The target was a DUF2283 domain-containing protein from Nostocales: MQGKLRFEYDSSDDILYINKRPPYPEQEPAEIDYGVLARLNPTTGEIENLEILFFSKRLSQHPLVELPLIADFHFSATA

The starting binder was an antibody Fv, a pair of heavy and light variable domains: VH: QVQLQQSGAELVRPGTSVKMSCKAAGYTLTGLYLGWIKQRPGHGLEWIGDIDIKYGVVNYNEKFKVKATLTADTSSVTAYMQLSSLTSEDSAIYYCTRSRRYRIEYWGQGTLVTVSA VL: DIVMTQSPSSLAMSVGQKVTLSCKSSQSFEFKDLGESLLAWYQQKPGQSPKMLVYFLSNRFSGVPDRFIGSGSGTDFTLTISSVQAEDLADYFCQQRSPLSATFGAGTKLELK

The predicted pose of the binder on its target:
């Protein structure tokens, strides 16, 4: 069973967080674009967390934010 | 009010290790990093790294990855830094800092480390 | 590896004068198309810890007087003190930030003439 994808916005610092799971010490950090930090599973290399700086400011310049990544979406299991 | 209380001054010999602490008081949660900055006369300020207290995630300045080890105790909201294989170059004031992500907002009083034969 | 260079290294001023402190980076860290840089300024009075003045180029930290004005673009950054007061005599440091690094300039000492 898979959990839910979490989006959290920190309005004080204008950061959008996208988390497949809580961050943990063994993850590898990688800055994948200007102001975009990813945290990678240390075994698989898969992205588990994203941090997007100046999120609302990006939207005010252009109503489109693009990231240099590809994702597959799956529904979570429901009871 | 946020307060950072650092451990006291250390007088140590070369080749040994030292461990210092920083306790955050008045802390309310989430997205906070405790960090460490070295200050020596003539060398300015050097960022060592920080730790996300909640998740234990550490970010190091590459220069300090071997010299410094950062840890934390989430329940007591206390960060620790251990410096290893001390030399005279490690004599400095070490500030604990509290950041909101990319803003180093608050600084502790500093811990003076003196490495002397 | 961004190097932050501050000038002058020291400056003597009279109360009421306008002062401009310079900070230059070895390369741009400007966010593309946003005009933002993770650039901060700190004040350190003798015998005290540093205190944040300005973050993200031009935002004043809580409690910082209006006379402190941060600005800049590309690789050139300034902190302006519009009318220096006696309590402003300190060392001033600029700082570049990224998720995995922080780099400080060597500082500018502001002294009373």
């Amino acid at each position: 069973m898979q959990g839910k994808l979490r989006f959290e916005y920190d309005s004080s610092d204008d950061i959008l967080y996208i988390n497949k799971r809580p961050p943990y010490p063994e993850q590898e950090p990688a800055e994948i674009d200007y102001g975009v930090l990813a945290r990678l599973n240390p075994t698989t290399g898969e992205i588990e967390n994203l941090e997007i700086l100046f999120f609302s400011k990006r939207l005010s310049q252009h109503p489109l934010v693009e990231l240099p990544l590809i994702a597959d979406f799956h529904f979570s299991a429901t009871a | 009010q946020v307060q950072l209380q650092q451990s006291g001054a250390e007088l140590v010999r070369p080749g040994t290790s030292v461990k210092m602490s920083c306790k955050a008081a008045g802390y309310t949660l989430t997205g906070l990093y405790l960090g460490w900055i070295k200050q020596r006369p003539g060398h300015g300020l050097e960022w060592i790294g920080d730790i996300d207290i909640k998740y234990g995630v550490v970010n190091y300045n590459e220069k300090f990855k071997v010299k410094a080890t950062l840890t934390a105790d989430t329940s007591s909201v206390t960060a620790y830094m251990q410096l290893s294989s001390l030399t005279s170059e490690d004599s400095a004031i070490y500030y604990c800092t509290r950041s909101r992500r990319y803003r180093i907002e608050y600084w502790g009083q500093g811990t003076l480390v003196t490495v002397s034969a | 590896d961004i190097v932050m260079t501050q000038s002058p290294s020291s400056l003597a001023m009279s109360v009421g004068q306008k002062v401009t402190l310079s900070c230059k980076s070895s390369q741009s860290f400007e966010f593309k198309d946003l005009g933002e840089s993770l650039l901060a300024w700190y004040q350190q009075k003798p015998g005290q810890s540093p205190k944040m003045l300005v973050y993200f180029l031009s935002n004043r930290f809580s409690g910082v007087p209006d006379r402190f004005i941060g600005s800049g673009s590309g690789t050139d950054f300034t902190l302006t003190i519009s009318s220096v007061q006696a309590e402003d005599l300190a060392d001033y440091f600029c700082q570049q930030r990224s998720p995995l690094s922080a780099t400080f300039g060597a500082g500018t000492k502001l002294e009373l003439k």

Residues are numbered sequentially along each chain, without an antibody numbering scheme. Binder residues are marked heavy or light. All structures and binding effects here were computed, and none was measured.

The site ran across the target's strands and loops to a helix. At the start, CDR-H2 rested on a loop containing target P22, P23 and Y24, while CDR-H3 met the acidic target residues D10, D13 and E51 and the hydrophobic I15 and L53. CDR-L1 covered target Y34 and F54 and reached K57 and R58 in the helix, and CDR-L3 lay over target P29, E31 and L37. Each candidate made one swap in the template, meaning the best design up to that point.

## Candidate 1: heavy G56V

The modeled complex suggested that heavy G56V did not change binding relative to the template. This CDR-H2 glycine only grazed target P25, and valine did the same. The added hydrophobic bulk apparently found little to bury itself against, and the template stayed as it was.

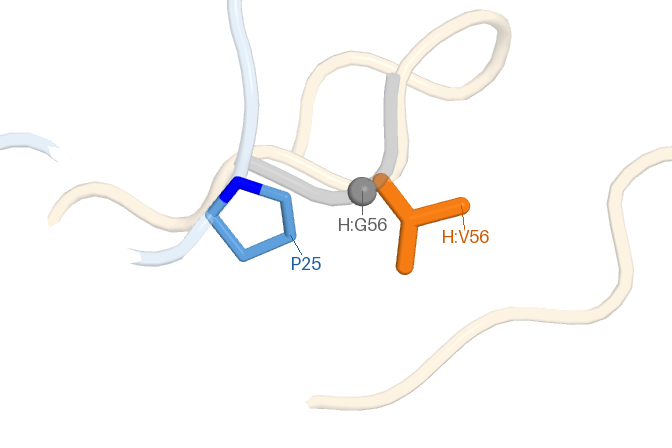
Heavy G56V beside target P25, with the old side chain in gray, the new one in orange and the target in blue. Dashes in these pictures mark polar contacts in a single prediction; only those that persist from model to model count as bonds in the text.

## Candidate 2: heavy G56E

The binder with heavy G56E was predicted to be comparable to the template. Glutamate also just brushed target P25 and found no positive partner. A charge can sit harmlessly where water still surrounds it, which may have been the case here. The glycine was retained.

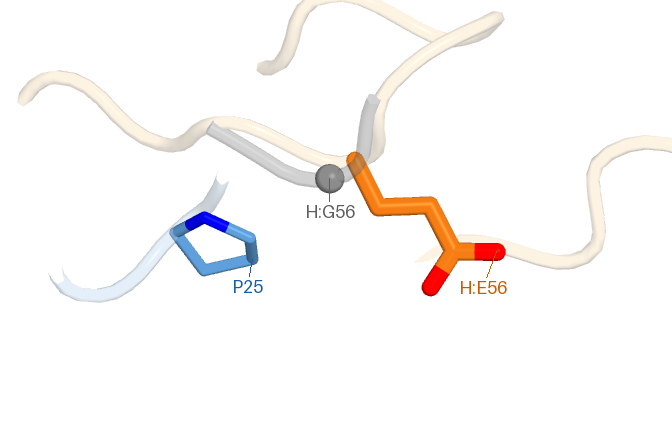
Heavy G56E next to target P25.

## Candidate 3: heavy V57A

Heavy V57A, one position along CDR-H2, improved predicted affinity. Valine had leaned against target P23 and Y24, whereas alanine sat against target R39. New polar contacts appeared nearby: heavy N59 and the backbone of heavy V58 hydrogen-bonded to target R39, and heavy K65, in the framework, formed a salt bridge with target E28.

The smaller side chain probably let this stretch of the heavy chain settle within reach of those partners. That seemed to outweigh the lost contacts of light K32 with target Y34 and light F56 with target F54. This candidate became the template.

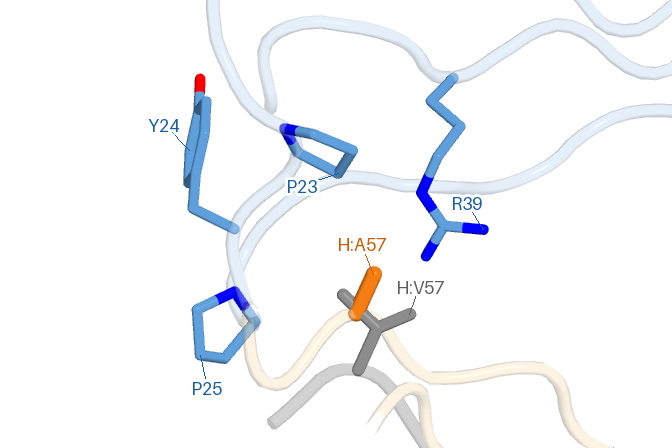
Heavy V57A with target P23, Y24, P25 and R39.

## Candidate 4: light P99F

Predicted affinity following light P99F turned out unchanged. The CDR-L3 proline had touched target E31 and L37, and the larger phenylalanine lay across target G35, V36, L37 and E51. Heavy R100 gained contact with target D13, but heavy Y102 lost its hydrogen bond to target E51. The gains and losses may have canceled out, and the proline stayed.

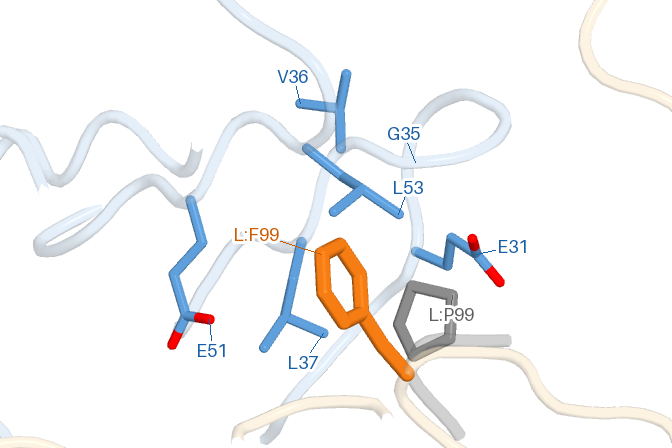
Light P99F among target E31, G35, V36, L37, E51 and L53.

## Candidate 5: heavy G56P

Heavy G56P tended to leave modeled binding alone. Unlike the glycine, proline made real contact with target P25, as did nearby heavy V58, but this small nonpolar patch evidently added little. With valine, glutamate and proline all tolerated, the position looked like a permissive edge of the interface. The swap was not kept.

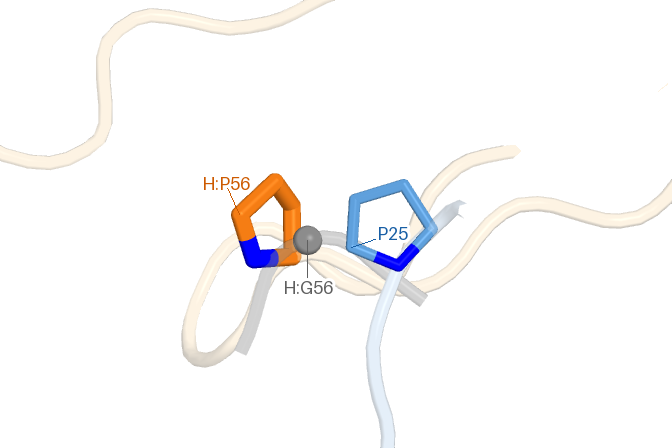
Heavy G56P alongside target P25.

## Candidate 6: light F29L

What light F29L did to predicted binding was leave it as it was. This CDR-L1 residue hydrogen-bonded to target Y34 through its backbone, and leucine preserved that bond. In this template the phenylalanine ring had no notable contact with the target, which probably explains why removing it cost nothing. The template kept its phenylalanine.

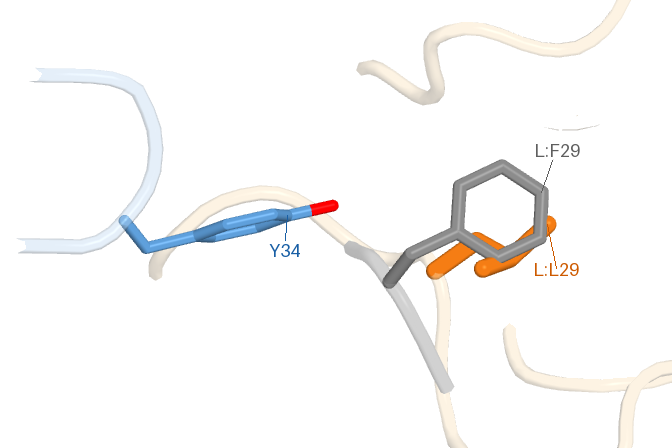
Light F29L near target Y34.

## Candidate 7: light E36I

The model suggested that light E36I made no appreciable difference to binding. The CDR-L1 glutamate had rested against target F54 and K57 and formed a salt bridge with the lysine. Isoleucine touched both residues but could not pair with a charge, while light F56 in CDR-L2 regained contact with target F54. Either the extra hydrophobic contact compensated or the salt bridge was worth little, as exposed ones often are. The glutamate remained.

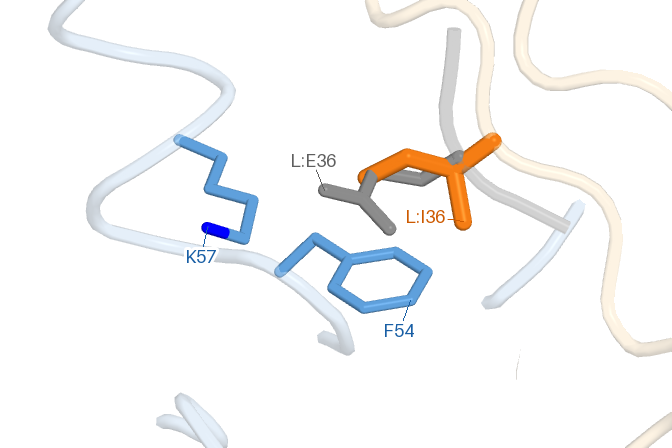
Light E36I with target F54 and K57.

## Candidate 8: heavy Y102F

The binder with heavy Y102F was a weaker predicted hit than the template. This CDR-H3 tyrosine had laid its ring against target I15 and L53 and hydrogen-bonded to target E51. Phenylalanine kept the ring contacts but lacked the hydroxyl for that bond, and light L38 also lost contact with target L53.

A wholly nonpolar group may have been a poor neighbor for the target's carboxylate. The missing bond alone was an incomplete explanation, since candidate 4 had lost it without penalty. The swap was dropped.

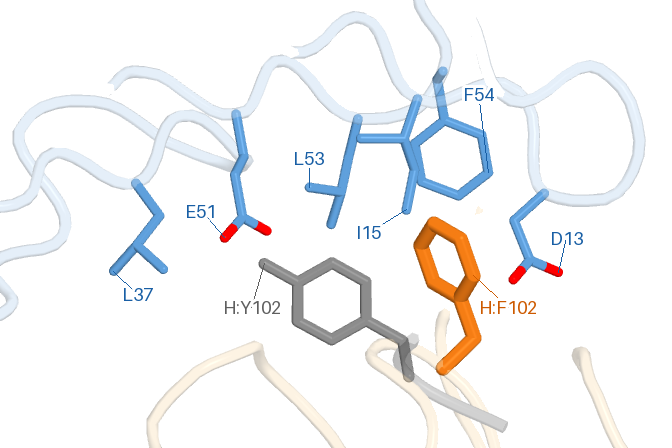
Heavy Y102F with target D13, I15, L37, E51, L53 and F54.

## Candidate 9: light L34F

Light L34F raised the computed affinity. In CDR-L1, the leucine had touched target F54 and the helix residues K57, R58 and Q61. Phenylalanine gave up target Q61 and kept the rest. An aromatic ring plausibly suited this spot, because it can nestle against another ring and against the long, positively charged side chains of lysine and arginine.

Light F56 also came back onto target F54, light P99 reached target G35, and heavy R100 gained contact with target D13. Light E36 drew back somewhat from target K57, and heavy Y102 lost its hydrogen bond to target E51, another sign that this bond was dispensable. The candidate became the new template.

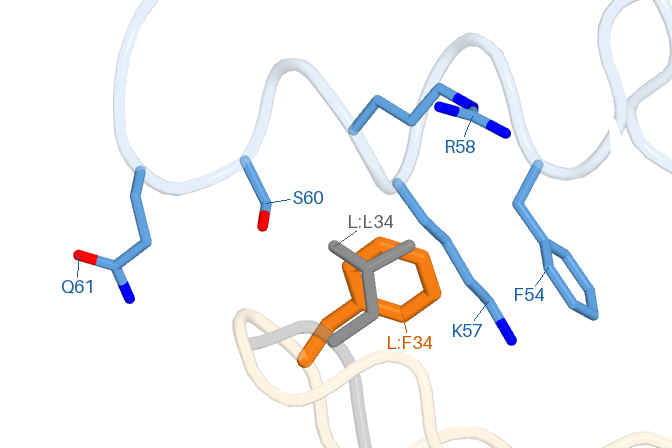
Light L34F beside target F54, K57, R58, S60 and Q61.

## Candidate 10: light P99F

With light P99F made in the updated template, modeled affinity came out unchanged. Phenylalanine kept the proline's contacts with target E31, G35 and L37 and added target V36 and L53. The backbone of light R97 also gained a hydrogen bond to target Y34. The contacts did not explain why this brought no benefit, but in both templates the ring fitted without helping. Proline was retained.

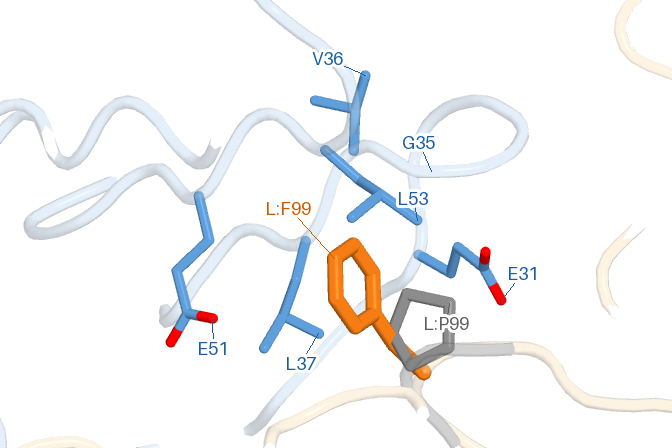
Light P99F with target E31, G35, V36, L37, E51 and L53.

## Candidate 11: heavy Y102D

Heavy Y102D tended to improve predicted binding. By now the tyrosine's only substantial contact was with target L53, and the much shorter aspartate touched target F54 instead. Heavy R101 moved onto target L53, and light D33 came against target R58. On the debit side, heavy R101 approached the like-charged target R39, and contact was lost between heavy R100 and target D13, light E36 and target F54, and light L38 and target L53.

Aspartate is not an obvious partner for a phenylalanine, so the benefit may have come from making room for neighboring residues. Together with heavy Y102F, the result hinted that polarity mattered more here than a ring, although the two swaps were made in different templates. This candidate was carried forward as the template.

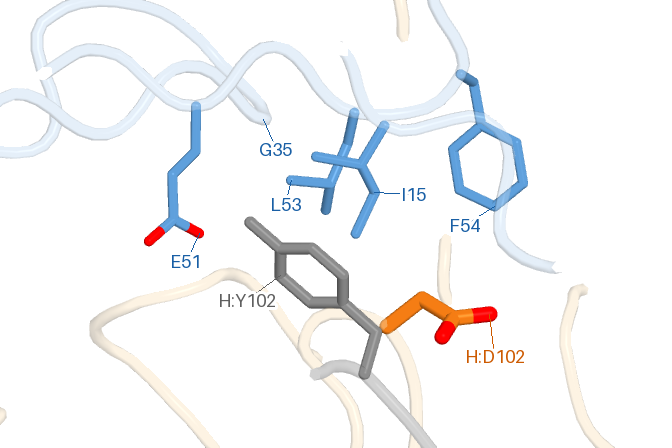
Heavy Y102D with target I15, G35, E51, L53 and F54.

## Candidate 12: light F29L

What light F29L did to predicted binding in this template was weaken it sharply. The phenylalanine now lay against target Y34 as well as making its backbone hydrogen bond, and leucine kept hardly any contact. Heavy D102 and light F31 both left target F54, and light D33 pulled away from target R58. Gains elsewhere, including light F34 against target Q61, did not make up for this.

The same swap had been harmless in candidate 6, when the ring was not engaged. It had apparently since become a support for CDR-L1, showing how a swap's effect can depend on its surroundings. The template stood.

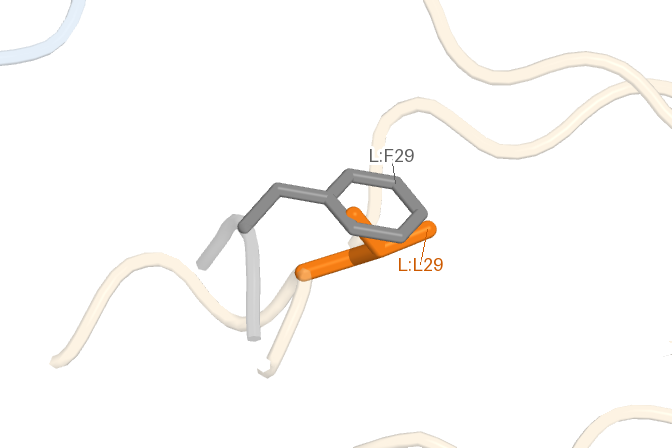
Light F29L, with the old binder laid onto the new pose and no target residue close enough to be drawn.

## Candidate 13: light R97S

The modeled complex suggested that light R97S loosened binding. The backbone of this CDR-L3 arginine had hydrogen-bonded to target Y34, whereas serine only skimmed that residue. Light L38 lost its side-on contact with target Y34 too. Serine has the same backbone atoms, so the arginine side chain may have helped hold the loops in position. Although heavy R101 moved away from the like-charged target R39, the candidate was set aside.

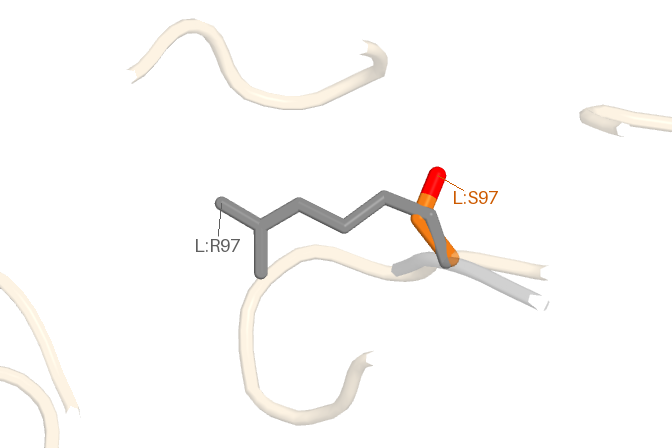
Light R97S, with no target residue close enough to be drawn.

## Candidate 14: light F29Y

The binder with light F29Y was expected to be weaker than the template. Tyrosine still touched target Y34, reached target E31, and hydrogen-bonded to that glutamate and to the backbone of target G35. Heavy Y33 also gained a hydrogen bond to target E51.

However, the backbone bond from light position 29 to target Y34 disappeared, and light F31 and D33 both came off target R58, breaking the aspartate's salt bridge. Satisfying the new hydroxyl may have pulled CDR-L1 out of a better arrangement. The phenylalanine stayed.

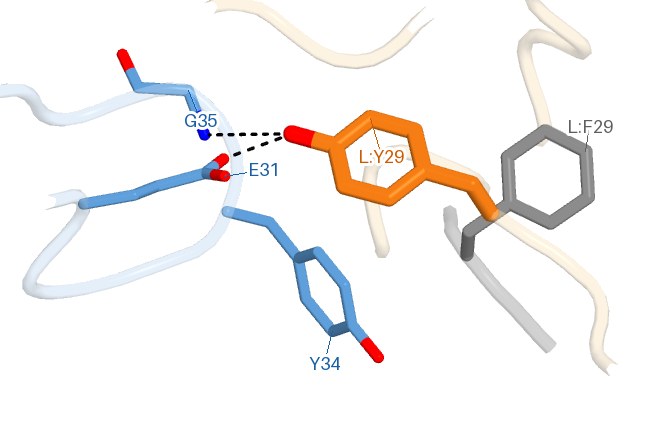
Light F29Y with target E31, Y34 and G35.

## Candidate 15: light L100I

Light L100I left computed affinity as it was. The CDR-L3 leucine had covered target P29, A30, E31 and L37. Isoleucine held all of these except target P29, which heavy N59 picked up, and light F56 reached target K57. The two side chains have the same size and similar hydrophobicity, and this patch seemed indifferent to their branching. Leucine was kept.

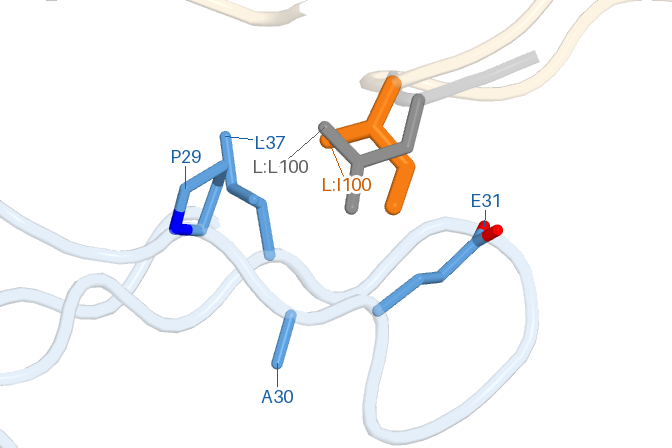
Light L100I over target P29, A30, E31 and L37.

## Candidate 16: heavy Y55I

Predicted affinity following heavy Y55I turned out lower. The CDR-H2 tyrosine had spanned target P22 and P23, a favorable pairing because proline rings stack well on aromatic faces. Isoleucine reached only target P23. The hydrogen bonds from heavy V58 and N59 to target R39 vanished, along with the salt bridge from heavy K65 to target E28. These were the links that had arrived with heavy V57A, so the tyrosine probably steadied that whole stretch. The swap was not adopted.

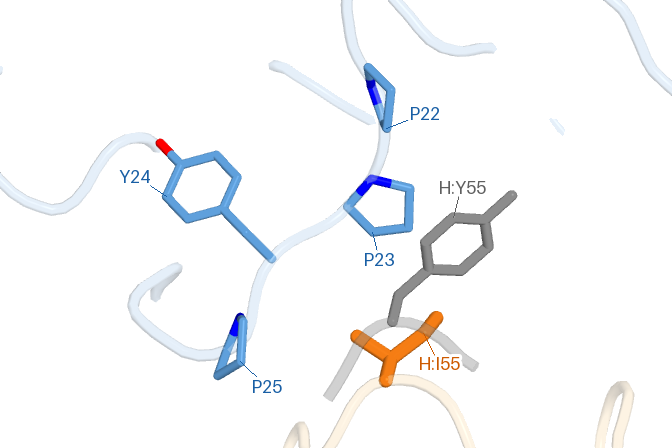
Heavy Y55I with target P22, P23, Y24 and P25.

## The resulting design

The best design was candidate 11, combining heavy V57A, light L34F and heavy Y102D. It was predicted to bind far better than the starting antibody, and its interface was modeled with confidence.

Its sequences were: VH: QVQLQQSGAELVRPGTSVKMSCKAAGYTLTGLYLGWIKQRPGHGLEWIGDIDIKYGAVNYNEKFKVKATLTADTSSVTAYMQLSSLTSEDSAIYYCTRSRRDRIEYWGQGTLVTVSA VL: DIVMTQSPSSLAMSVGQKVTLSCKSSQSFEFKDFGESLLAWYQQKPGQSPKMLVYFLSNRFSGVPDRFIGSGSGTDFTLTISSVQAEDLADYFCQQRSPLSATFGAGTKLELK

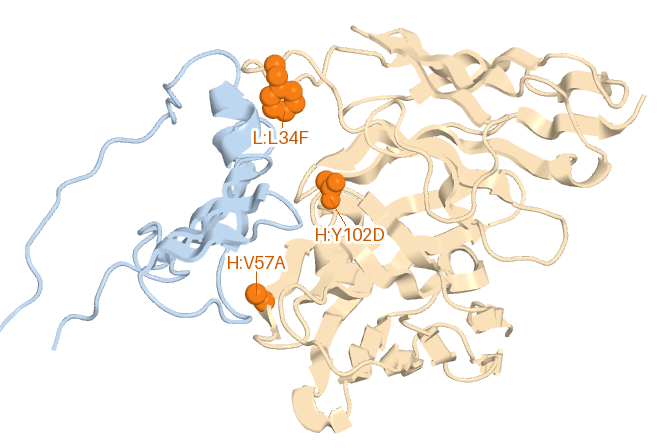
The whole final complex, with the target in pale blue, the binder in pale orange and the side chains that differ from the start as orange spheres.

## What the target wants

The predictions favored aromatic residues at the main anchor points: phenylalanine at light 29 against target Y34, phenylalanine at light 34 against target F54, K57 and R58, and tyrosine at heavy 55 on target P22 and P23. They also favored keeping light R97, whose backbone helped hold target Y34.

Smaller residues did better at two heavy-chain positions. Alanine at heavy 57 came with polar links from heavy V58, N59 and K65 to target R39 and E28, and aspartate at heavy 102 appeared to leave room for heavy R101 on target L53. The final model also paired heavy R100 and R101 with target D13 and E51, and light D33 and E36 with target R58 and K57. Of these charged residues only light E36 was swapped, and isoleucine served about as well. Heavy 56, light 99 and light 100 likewise tolerated the alternatives tried.

The predictions argued against phenylalanine at heavy 102, isoleucine at heavy 55, serine at light 97, and either leucine or tyrosine at light 29 once its ring was engaged. Extra contacts alone were a poor guide, and the favored designs preserved the grip on target Y34, the helix and the proline loop together.